Scientist: The target is a phage head morphogenesis domain-containing protein: MEITLESIAPNASLTKWYREQMQGMMDEMRSDLIQDVVKPMRSEIAMDGILDWMGHVIDGLVSRWQDRLDKLSTQVAQEVVGKAKTNYDKRLLGILRKRGFTVNFRPTKYMEDQAQIALGENVALIKSIGNEYLDKVRSAVWRSVKNGYDVESLIKQLKEIDGVTDRRAKNIAKDQTAKLNQAFENARAEELGITEAYWLHSHAGKTFRQSHVKANGTRFNIKEGLFLDGKWTNTGIEINCRCRKKLIIEIPESMA

The starting nanobody, numbered sequentially along its chain, is: QVQLQESGGGLVQPGGSLRLSCAASGSISGLDGMGWYRQPPGKQREWVATIYSDGSTKYADSVKGRFAISRDNAKNTVYLQMNDLKPEDTAVYYCNAEYRILRSWGQGTQVTVSS

Predicted starting complex, target first:
């Protein structure tokens, strides 16, 4: 007997939480910069030795924030990976329970490997966005110095930097939570003996590939994927892909 | 709409016997196993016995030597013969079927062991 399961989307609250963690990290860096560099620069414009003082303050700020980035990147990455797994399993259990089933999920080698890969990738992405913010901020400070300690131009540049890094944080959060959702889905599909699904195109993605739109409703083998745009691909693999799938489960009639 | 249906529960005196039946709506030969669980009053559901597709059986320590699980593939039915019943065996007894990590459950049958 064949049953089609409803698709499971990434948890929107987790995506929002992940973006907020990255943005909160950069908000703290900006607060420290305003307190330690911007305010003193504004009040001490004509002071002798201001370049040496700023060099020491900036070096201390960068060192302090790189240490904090190392800890925060690991903590946040561990939590997003763990919550993504828990959220997927909770949703799948709900779907199966409505059909009269319970399940005993186990850790698998595949699931553990996918979690470990995602952990490493998200640590690197969080460090990258934090270091990008620090580099842009440092450059903006030194441009202000070269332009005669122009504090108003510095403040304007900081606002632009915030906008750029917030957009990057949003993209990381959306892309990574979607990828995690697909990885845990594939792991649980294997445990359920699921080999096939219907392709489900989602309009929630940043880009709409016409081939993926036309693939909507196509039955396909989960391990093979579909041949689209001259290559083999799968749901959630390509950059900014928000395509999902509806799993097809074959069960004995005595359990149906 | 019941895929597994238990029967044979009831009231029995200590030391008595009951045989529970679990009739499946289709062939059981494709399952990895079938089994019995019980939920005593105010307690969590606990495992009792399982019969696997190869015919092997396993029992919880609390019922070993007193209970026997068997099946009849032609009737798509699994049985639990319960002997030397004790008040501690009072529970709702649930049949389950196993396929991969999936489990499905019957509605349960009440067994009460009381003087």
């Amino acid at each position: 007997m064949e049953i089609t399961l409803e698709s499971i989307a990434p948890n929107a609250s987790l995506t929002k939480w992940y973006r907020e963690q990255m943005q909160g990290m950069m908000d703290e860096m900006r607060s420290d910069l305003i307190q330690d560099v911007v305010k003193p620069m504004r009040s001490e414009i004509a002071m002798d030795g201001i370049l040496d003082w700023m060099g020491h303050v900036i070096d201390g700020l960068v060192s302090r924030w790189q240490d904090r980035l190392d800890k925060l990147s690991t903590q946040v990455a561990q939590e997003v990976v763990g919550k993504a797994k828990t959220n997927y399993d909770k949703r799948l259990l709900g779907i199966l329970r409505k059909r009269g089933f319970t399940v005993n999920f186990r850790p698998t080698k595949y699931m553990e490997d996918q979690a470990q890969i995602a952990l490493g990738e998200n640590v690197a992405l969080i460090k990258s966005i934090g270091n990008e913010y620090l580099d842009k901020v440092r450059s903006a400070v030194w441009r202000s110095v070269k332009n005669g300690y122009d504090v108003e131009s510095l403040i304007k540049q900081l606002k632009e930097i915030d906008g750029v890094t917030d957009r990057r944080a949003k993209n990381i959060a959306k892309d990574q939570t979607a990828k995690l959702n697909q990885a845990f889905e594939n792991a649980r599909a294997e445990e359920l003996g699921i080999t096939e699904a219907y392709w489900l195109h989602s309009h929630a993605g940043k880009t709409f590939r016409q081939s993926h739109v036309k693939a909507n409703g196509t039955r396909f083998n989960i391990k093979e994927g579909l041949f689209l745009d001259g290559k083999w691909t799968n749901t959630g693999i390509e950059i900014n892909c928000r395509c999902r799938k509806k799993l097809i489960i074959e069960i004995p009639e005595s359990m149906a | 709409q019941v895929q597994l249906q238990e029967s044979g529960g009831g009231l029995v005196q200590p030391g008595g016997s009951l045989r529970l039946s679990c009739a499946a709506s289709g062939s059981i030969s494709g399952l990895d196993g079938m089994g019995w669980y019980r939920q005593p009053p105010g307690k969590q559901r606990e495992w009792v016995a399982t019969i696997y597709s190869d015919g092997s059986t396993k029992y919880a320590d609390s019922v070993k030597g007193r209970f026997a699980i068997s099946r009849d593939n032609a009737k798509n039915t699994v049985y639990l013969q319960m002997n030397d019943l004790k008040p501690e065996d009072t529970a709702v007894y649930y049949c389950n079927a196993e396929y991969r990590i999936l489990r499905s459950w019957g509605q349960g049958t009440q067994v009460t062991v009381s003087s």

All structures and binding changes here are computed predictions, not laboratory measurements.

What does G30A/I101K do in the binder?

Colleague: The predicted effect is positive, and this candidate becomes the baseline. In CDR1, A30 rests against target P252, which glycine only grazes. In CDR3, position 101 gives up a backbone hydrogen bond with target N104 and contacts with F105 and L192, but lysine forms a salt bridge with target E191. Either the added methyl group or the charge pairing could account for the gain.

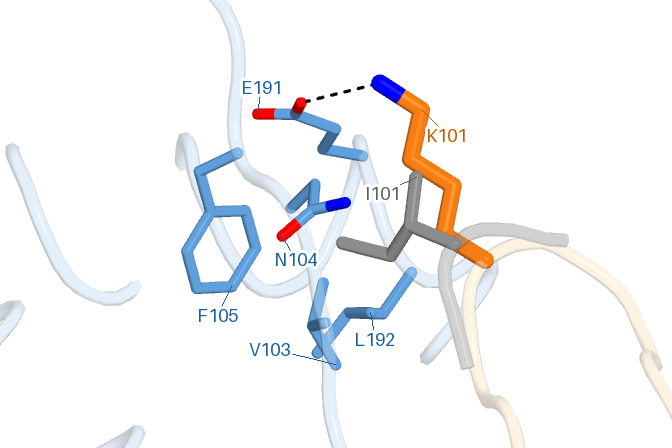
I101K beside target V103, N104, F105, E191 and L192, with the old side chain gray, the new one orange and target residues blue. These views use one predicted model apiece and draw its polar contacts as dashes; only those that persist from model to model count as bonds in the text.

Scientist: How does G26F/R103N compare with that baseline?

Colleague: It underperforms in silico and is dropped. F26 lies against target S254 and M255, where glycine only brushes S254, and binder N103 keeps the backbone hydrogen bond with target T102. Binder V2 gains target F101, but binder Q3 loses its hydrogen bond and packing with target A256. That loss may outweigh the new contacts.

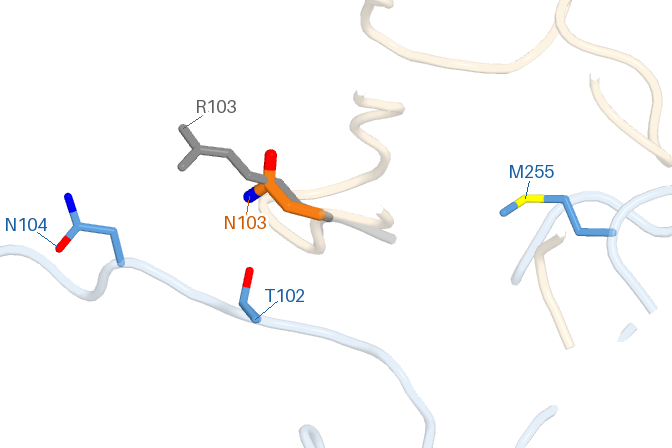
R103N with target T102, N104 and M255.

Scientist: And L31F/R103N/S104V?

Colleague: This candidate is predicted to boost binding, so all three substitutions carry forward. F31 retains leucine's contact with target M255 but not P252, and N103 keeps the backbone bond to target T102. V104 replaces a polar side chain with a hydrophobic one against target F101, plausibly a better partner for that ring. The pose also shifts: binder S27 now pairs backbone to backbone with target S254, while binder Q3 releases target A256. No single substitution can take the credit.

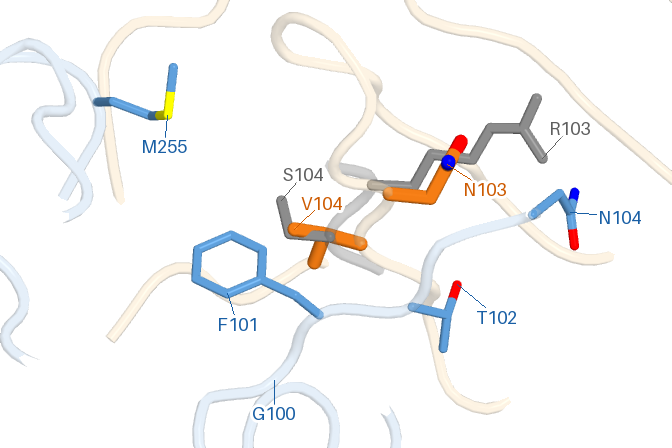
R103N/S104V with target G100, F101, T102, N104 and M255.

Scientist: What happens with F31S/Y99T?

Colleague: The predicted effect is strongly negative, and the baseline stays. There, binder F31 touches target M255, and binder Y99 covers target I251, P252 and M255. Small polar side chains probably cannot replace two aromatic rings on this hydrophobic patch, though the candidate has no reliable pose in which to check.

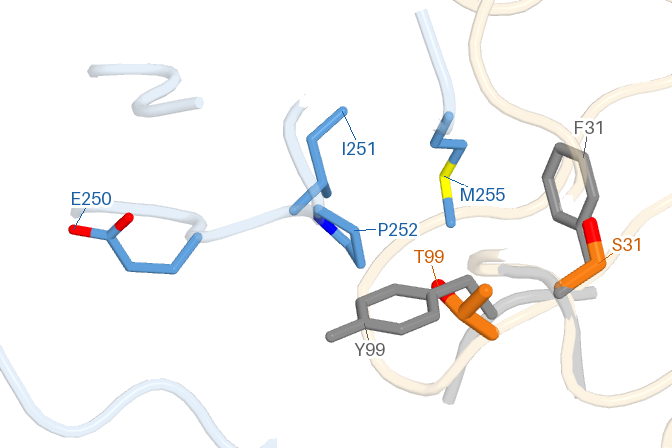
F31S/Y99T laid onto the baseline pose, with target E250, I251, P252 and M255.

Scientist: What about K101I/N103Q?

Colleague: It underperforms badly in silico and is not kept. Isoleucine touches target V103, F105, E191 and L192, whereas lysine in this baseline touches E191 and sits near the like charge of target R106. Q103 preserves the backbone bond to target T102. Elsewhere, the binder's N-terminus gains backbone bonds, but its S27 loses target S254 and its A30 loses target M255. The cost may lie in those CDR1 losses or in removing the positive charge beside E191.

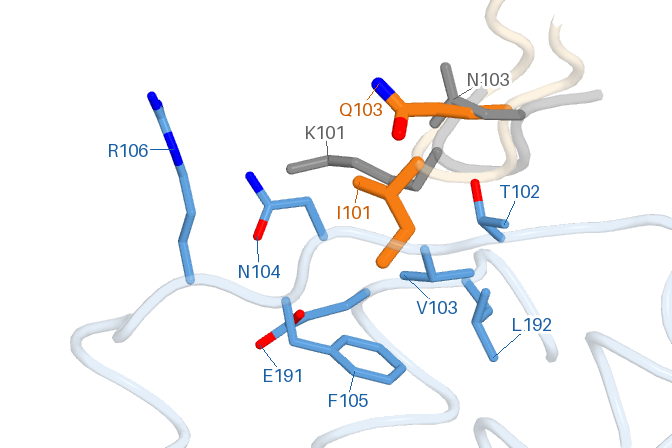
K101I/N103Q with target T102, V103, F105, R106, E191 and L192.

Scientist: How does G26R/S27E/N103T fare?

Colleague: It is predicted to diminish binding sharply, leaving the baseline unchanged. R26 reaches target M1, and T103 holds the backbone bond to target T102. E27, however, loses serine's backbone bond with target S254 and sits near the negative charge of target E253. Binder V2, F31 and Y99 all leave target M255. Repulsion and lost packing are plausible causes, despite some new CDR3 contacts.

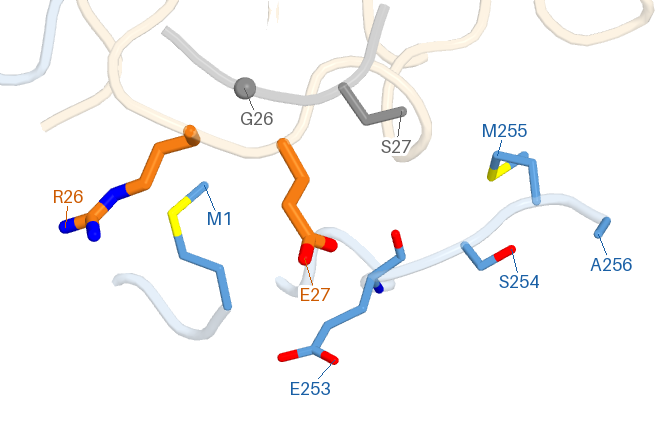
G26R/S27E with target M1, E253, S254, M255 and A256.

Scientist: And F31L/Y99L?

Colleague: The predicted effect is strongly negative, so both rings stay. The candidate cannot be placed on the target with confidence. Leucine is still hydrophobic, which suggests that the target's I251, P252 and M255 patch needs the size or flat shape of at least one ring.

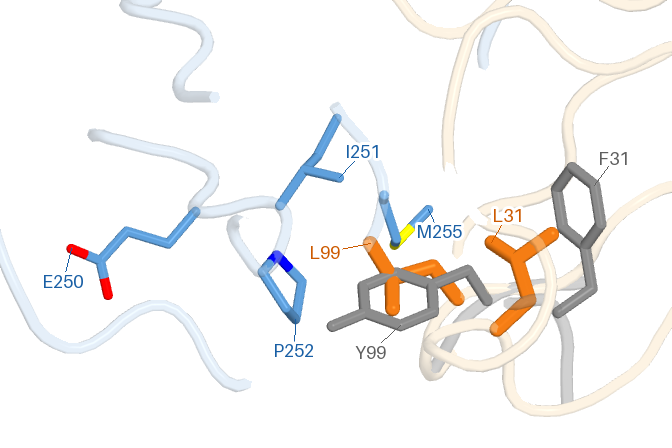
F31L/Y99L with target E250, I251, P252 and M255.

Scientist: What does F31L/Y99I/N103Q do?

Colleague: It underperforms by a wide margin in silico and is set aside. L31 still meets target M255, and Q103 still bonds to the backbone of target T102. I99 makes no lasting contact, whereas tyrosine spans target I251, P252 and M255. Losing Y99 is the likeliest cause, consistent with the threonine and leucine candidates, although none isolates it.

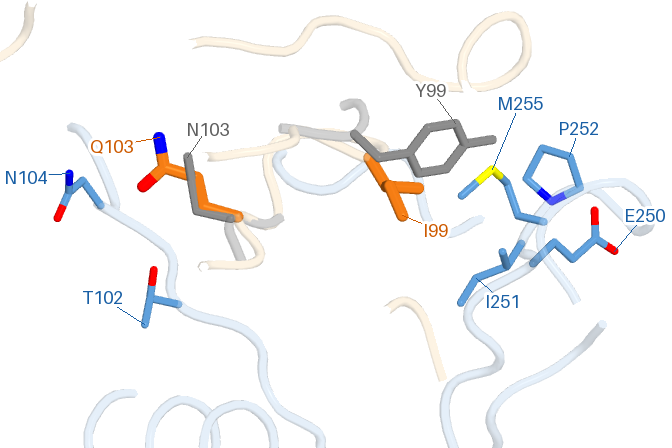
Y99I/N103Q with target T102, N104, E250, I251, P252 and M255.

Scientist: How about A30S/N103E?

Colleague: That pair is predicted to diminish binding and is not retained. S30 keeps alanine's contacts with target P252 and M255 and adds a hydrogen bond to S254, while E103 maintains the backbone bond with target T102. The contacts do not explain the decline.

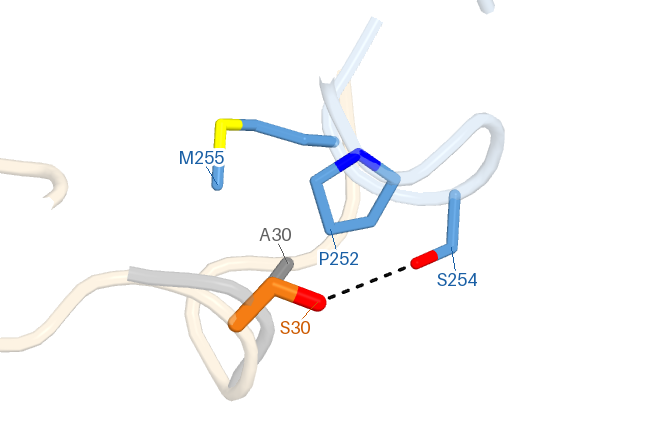
A30S with target P252, S254 and M255.

Scientist: What is the outcome for L102T/N103M?

Colleague: The predicted effect is markedly negative, and neither substitution is adopted. In the baseline, binder L102 nestles against target F101 and I249, and binder N103 pairs with the backbone of target T102. The candidate's placement is too uncertain to show what replaces those contacts. Threonine is shorter and more polar than leucine, so it probably fills that hydrophobic site poorly, though the methionine may also contribute.

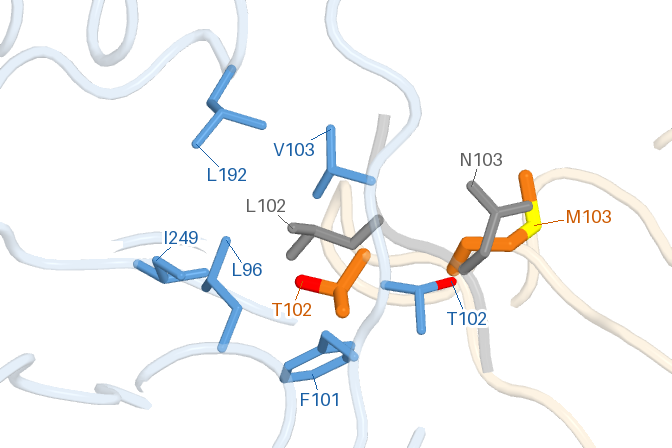
L102T/N103M laid onto the baseline pose, with target L96, F101, T102, V103, L192 and I249.

Scientist: What comes of G26F/S29I?

Colleague: It outperforms the baseline in silico and replaces it. S29 has no stable partner, but I29 lies along target E253, S254 and M255. F26 reaches target M1, where glycine only skims the target's C-terminal tail. Binder V2 moves from target M255 to G100 and F101 and forms a backbone bond with target R99, while binder S27 releases target S254. Burying more hydrophobic surface probably helps. G26F also appears in an earlier losing candidate, so its value may depend on its surroundings.

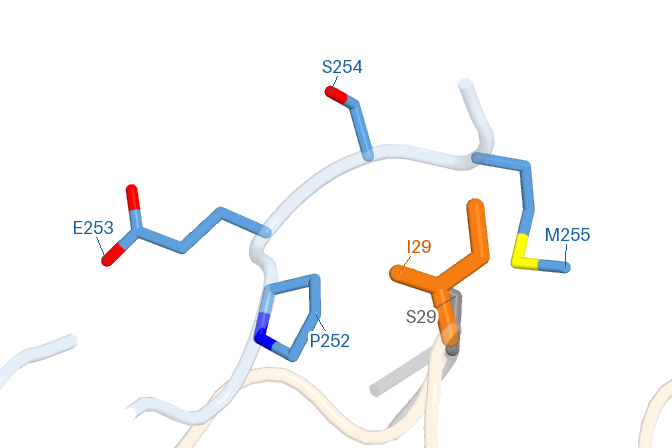
S29I with the previous binder laid onto the new pose, beside target P252, E253, S254 and M255.

Scientist: How does F26G/I29S/A30G compare?

Colleague: It is predicted to diminish binding greatly, so F26, I29 and A30 remain. G26 loses target M1, S29 lets go of target E253, S254 and M255, and G30 merely grazes M255 where alanine rests on P252. The binder repositions: its S27 regains the backbone bond with target S254 and its F31 regains M255, but its V2 leaves target R99, G100 and F101. This suggests that CDR1 needs nonpolar side chains to hold the two ends of the target chain.

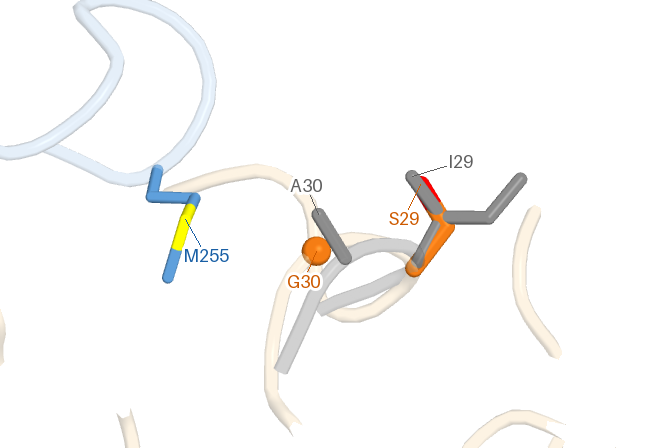
I29S/A30G with the baseline binder laid onto the new pose, beside target M255.

Scientist: And F26S/I29A/K101R?

Colleague: This candidate underperforms severely in silico and is discarded. R101 preserves lysine's salt bridge to target E191 and adds a hydrogen bond to the backbone of target N104 and contact with L192, but it also presses against positively charged target R106. S26 no longer reaches target M1, A29 finds no consistent partner, and binder V2 again loses target R99, G100 and F101. Shrinking positions 26 and 29 is the feature shared with the previous candidate and a likely cause, perhaps compounded by repulsion between the arginines.

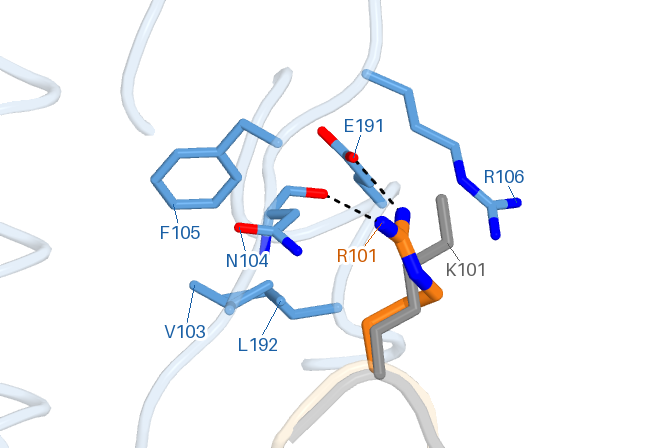
K101R with target V103, N104, F105, R106, E191 and L192.

Scientist: What happens with F31Y/N103S?

Colleague: The predicted effect is heavily negative, and the baseline holds. Y31 touches target I251 just as phenylalanine does, and S103 retains the backbone bond with target T102. The only contact lost is between binder I29 and target E253, which hardly explains so large a drop. The added hydroxyl may be poorly accommodated beside hydrophobic I251, but that is conjecture, and the serine could matter too.

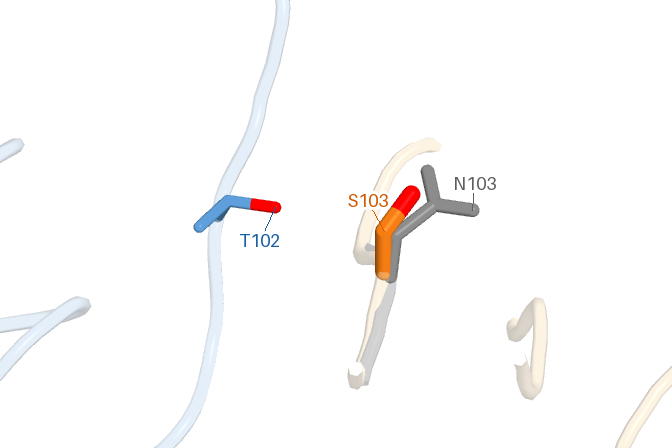
N103S with target T102.

Scientist: What about A30M/R100L?

Colleague: The pair underperforms in silico and goes no further. M30 keeps alanine's contact with target P252 and extends to M255, while neighboring binder I29 loses target S254. L100 lies against target L192 and G193, but cannot make the hydrogen bond that arginine donates to the backbone of G193. The extra packing may not repay that lost bond, or methionine may crowd its neighbor in CDR1.

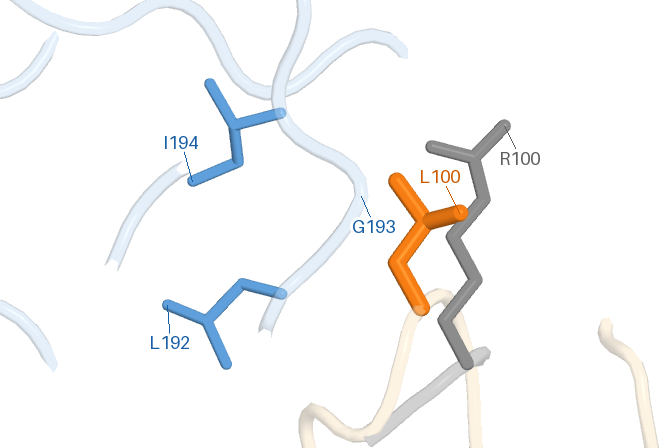
R100L with target L192, G193 and I194.

Scientist: How does S27K/A30W/K101V fare?

Colleague: It is predicted to diminish binding, so the baseline stands. K27 loses serine's contact with target E253 and forms no salt bridge despite the opposite charge. W30 reaches target M1, I251 and E253, and binder F31 gains target M1 and F101, but binder I29 loses E253, S254 and M255. V101 trades the salt bridge with target E191 for contact with target V103 and L192. Displacement of I29 by the bulky ring and loss of the charge pair are both plausible costs.

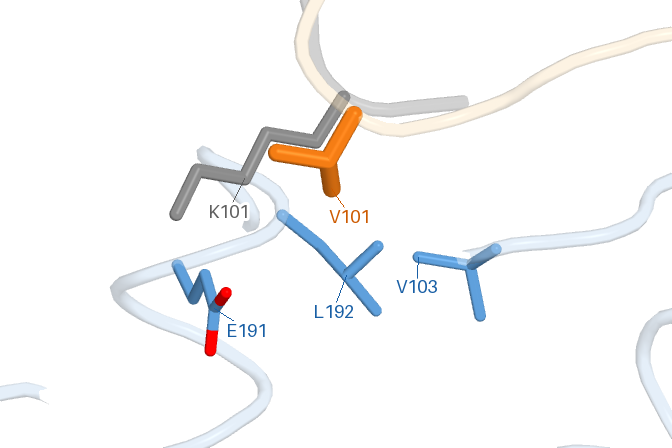
K101V with target V103, E191 and L192.

Scientist: Which design is best overall?

Colleague: The baseline established by G26F/S29I, which far outperforms the starting nanobody in silico and has a confidently predicted interface. It carries G26F/S29I/G30A/L31F/I101K/R103N/S104V, and its sequence is: QVQLQESGGGLVQPGGSLRLSCAASFSIIAFDGMGWYRQPPGKQREWVATIYSDGSTKYADSVKGRFAISRDNAKNTVYLQMNDLKPEDTAVYYCNAEYRKLNVWGQGTQVTVSS

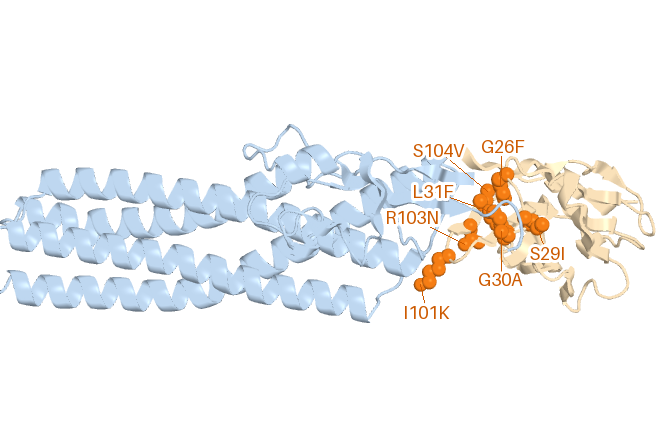
The whole final complex, with the target pale blue, the binder pale orange and the side chains that differ from the start as orange spheres.

Scientist: What does this target want from a binder?

Colleague: The predictions favor hydrophobic packing from both CDR1 and CDR3, supported by a few polar contacts. The substitutions always come in groups, so the preference at any one position is an inference.

In CDR3, they favor tyrosine at 99 against target I251 and P252, leucine at 102 among target L96, F101, L192 and I249, and valine at 104 against target F101. Around that core, binder R100 bonds to the backbone of target G193, and binder K101 pairs with target E191. Position 103 binds target T102 through its backbone with many different side chains, yet every candidate that replaces its asparagine fares worse.

In CDR1, they favor sizeable nonpolar side chains at 26, 29 and 31: phenylalanine on target M1, isoleucine along target E253 to M255, and phenylalanine on target I251. A small alanine at 30 suits target P252.

They disfavor removing the ring at binder 99, putting a short polar residue at 102, shrinking 26 and 29, adding bulk at 30, or placing a negative charge at 27 beside target E253. A new contact often comes with a lost one elsewhere, so judge each substitution across the whole predicted interface.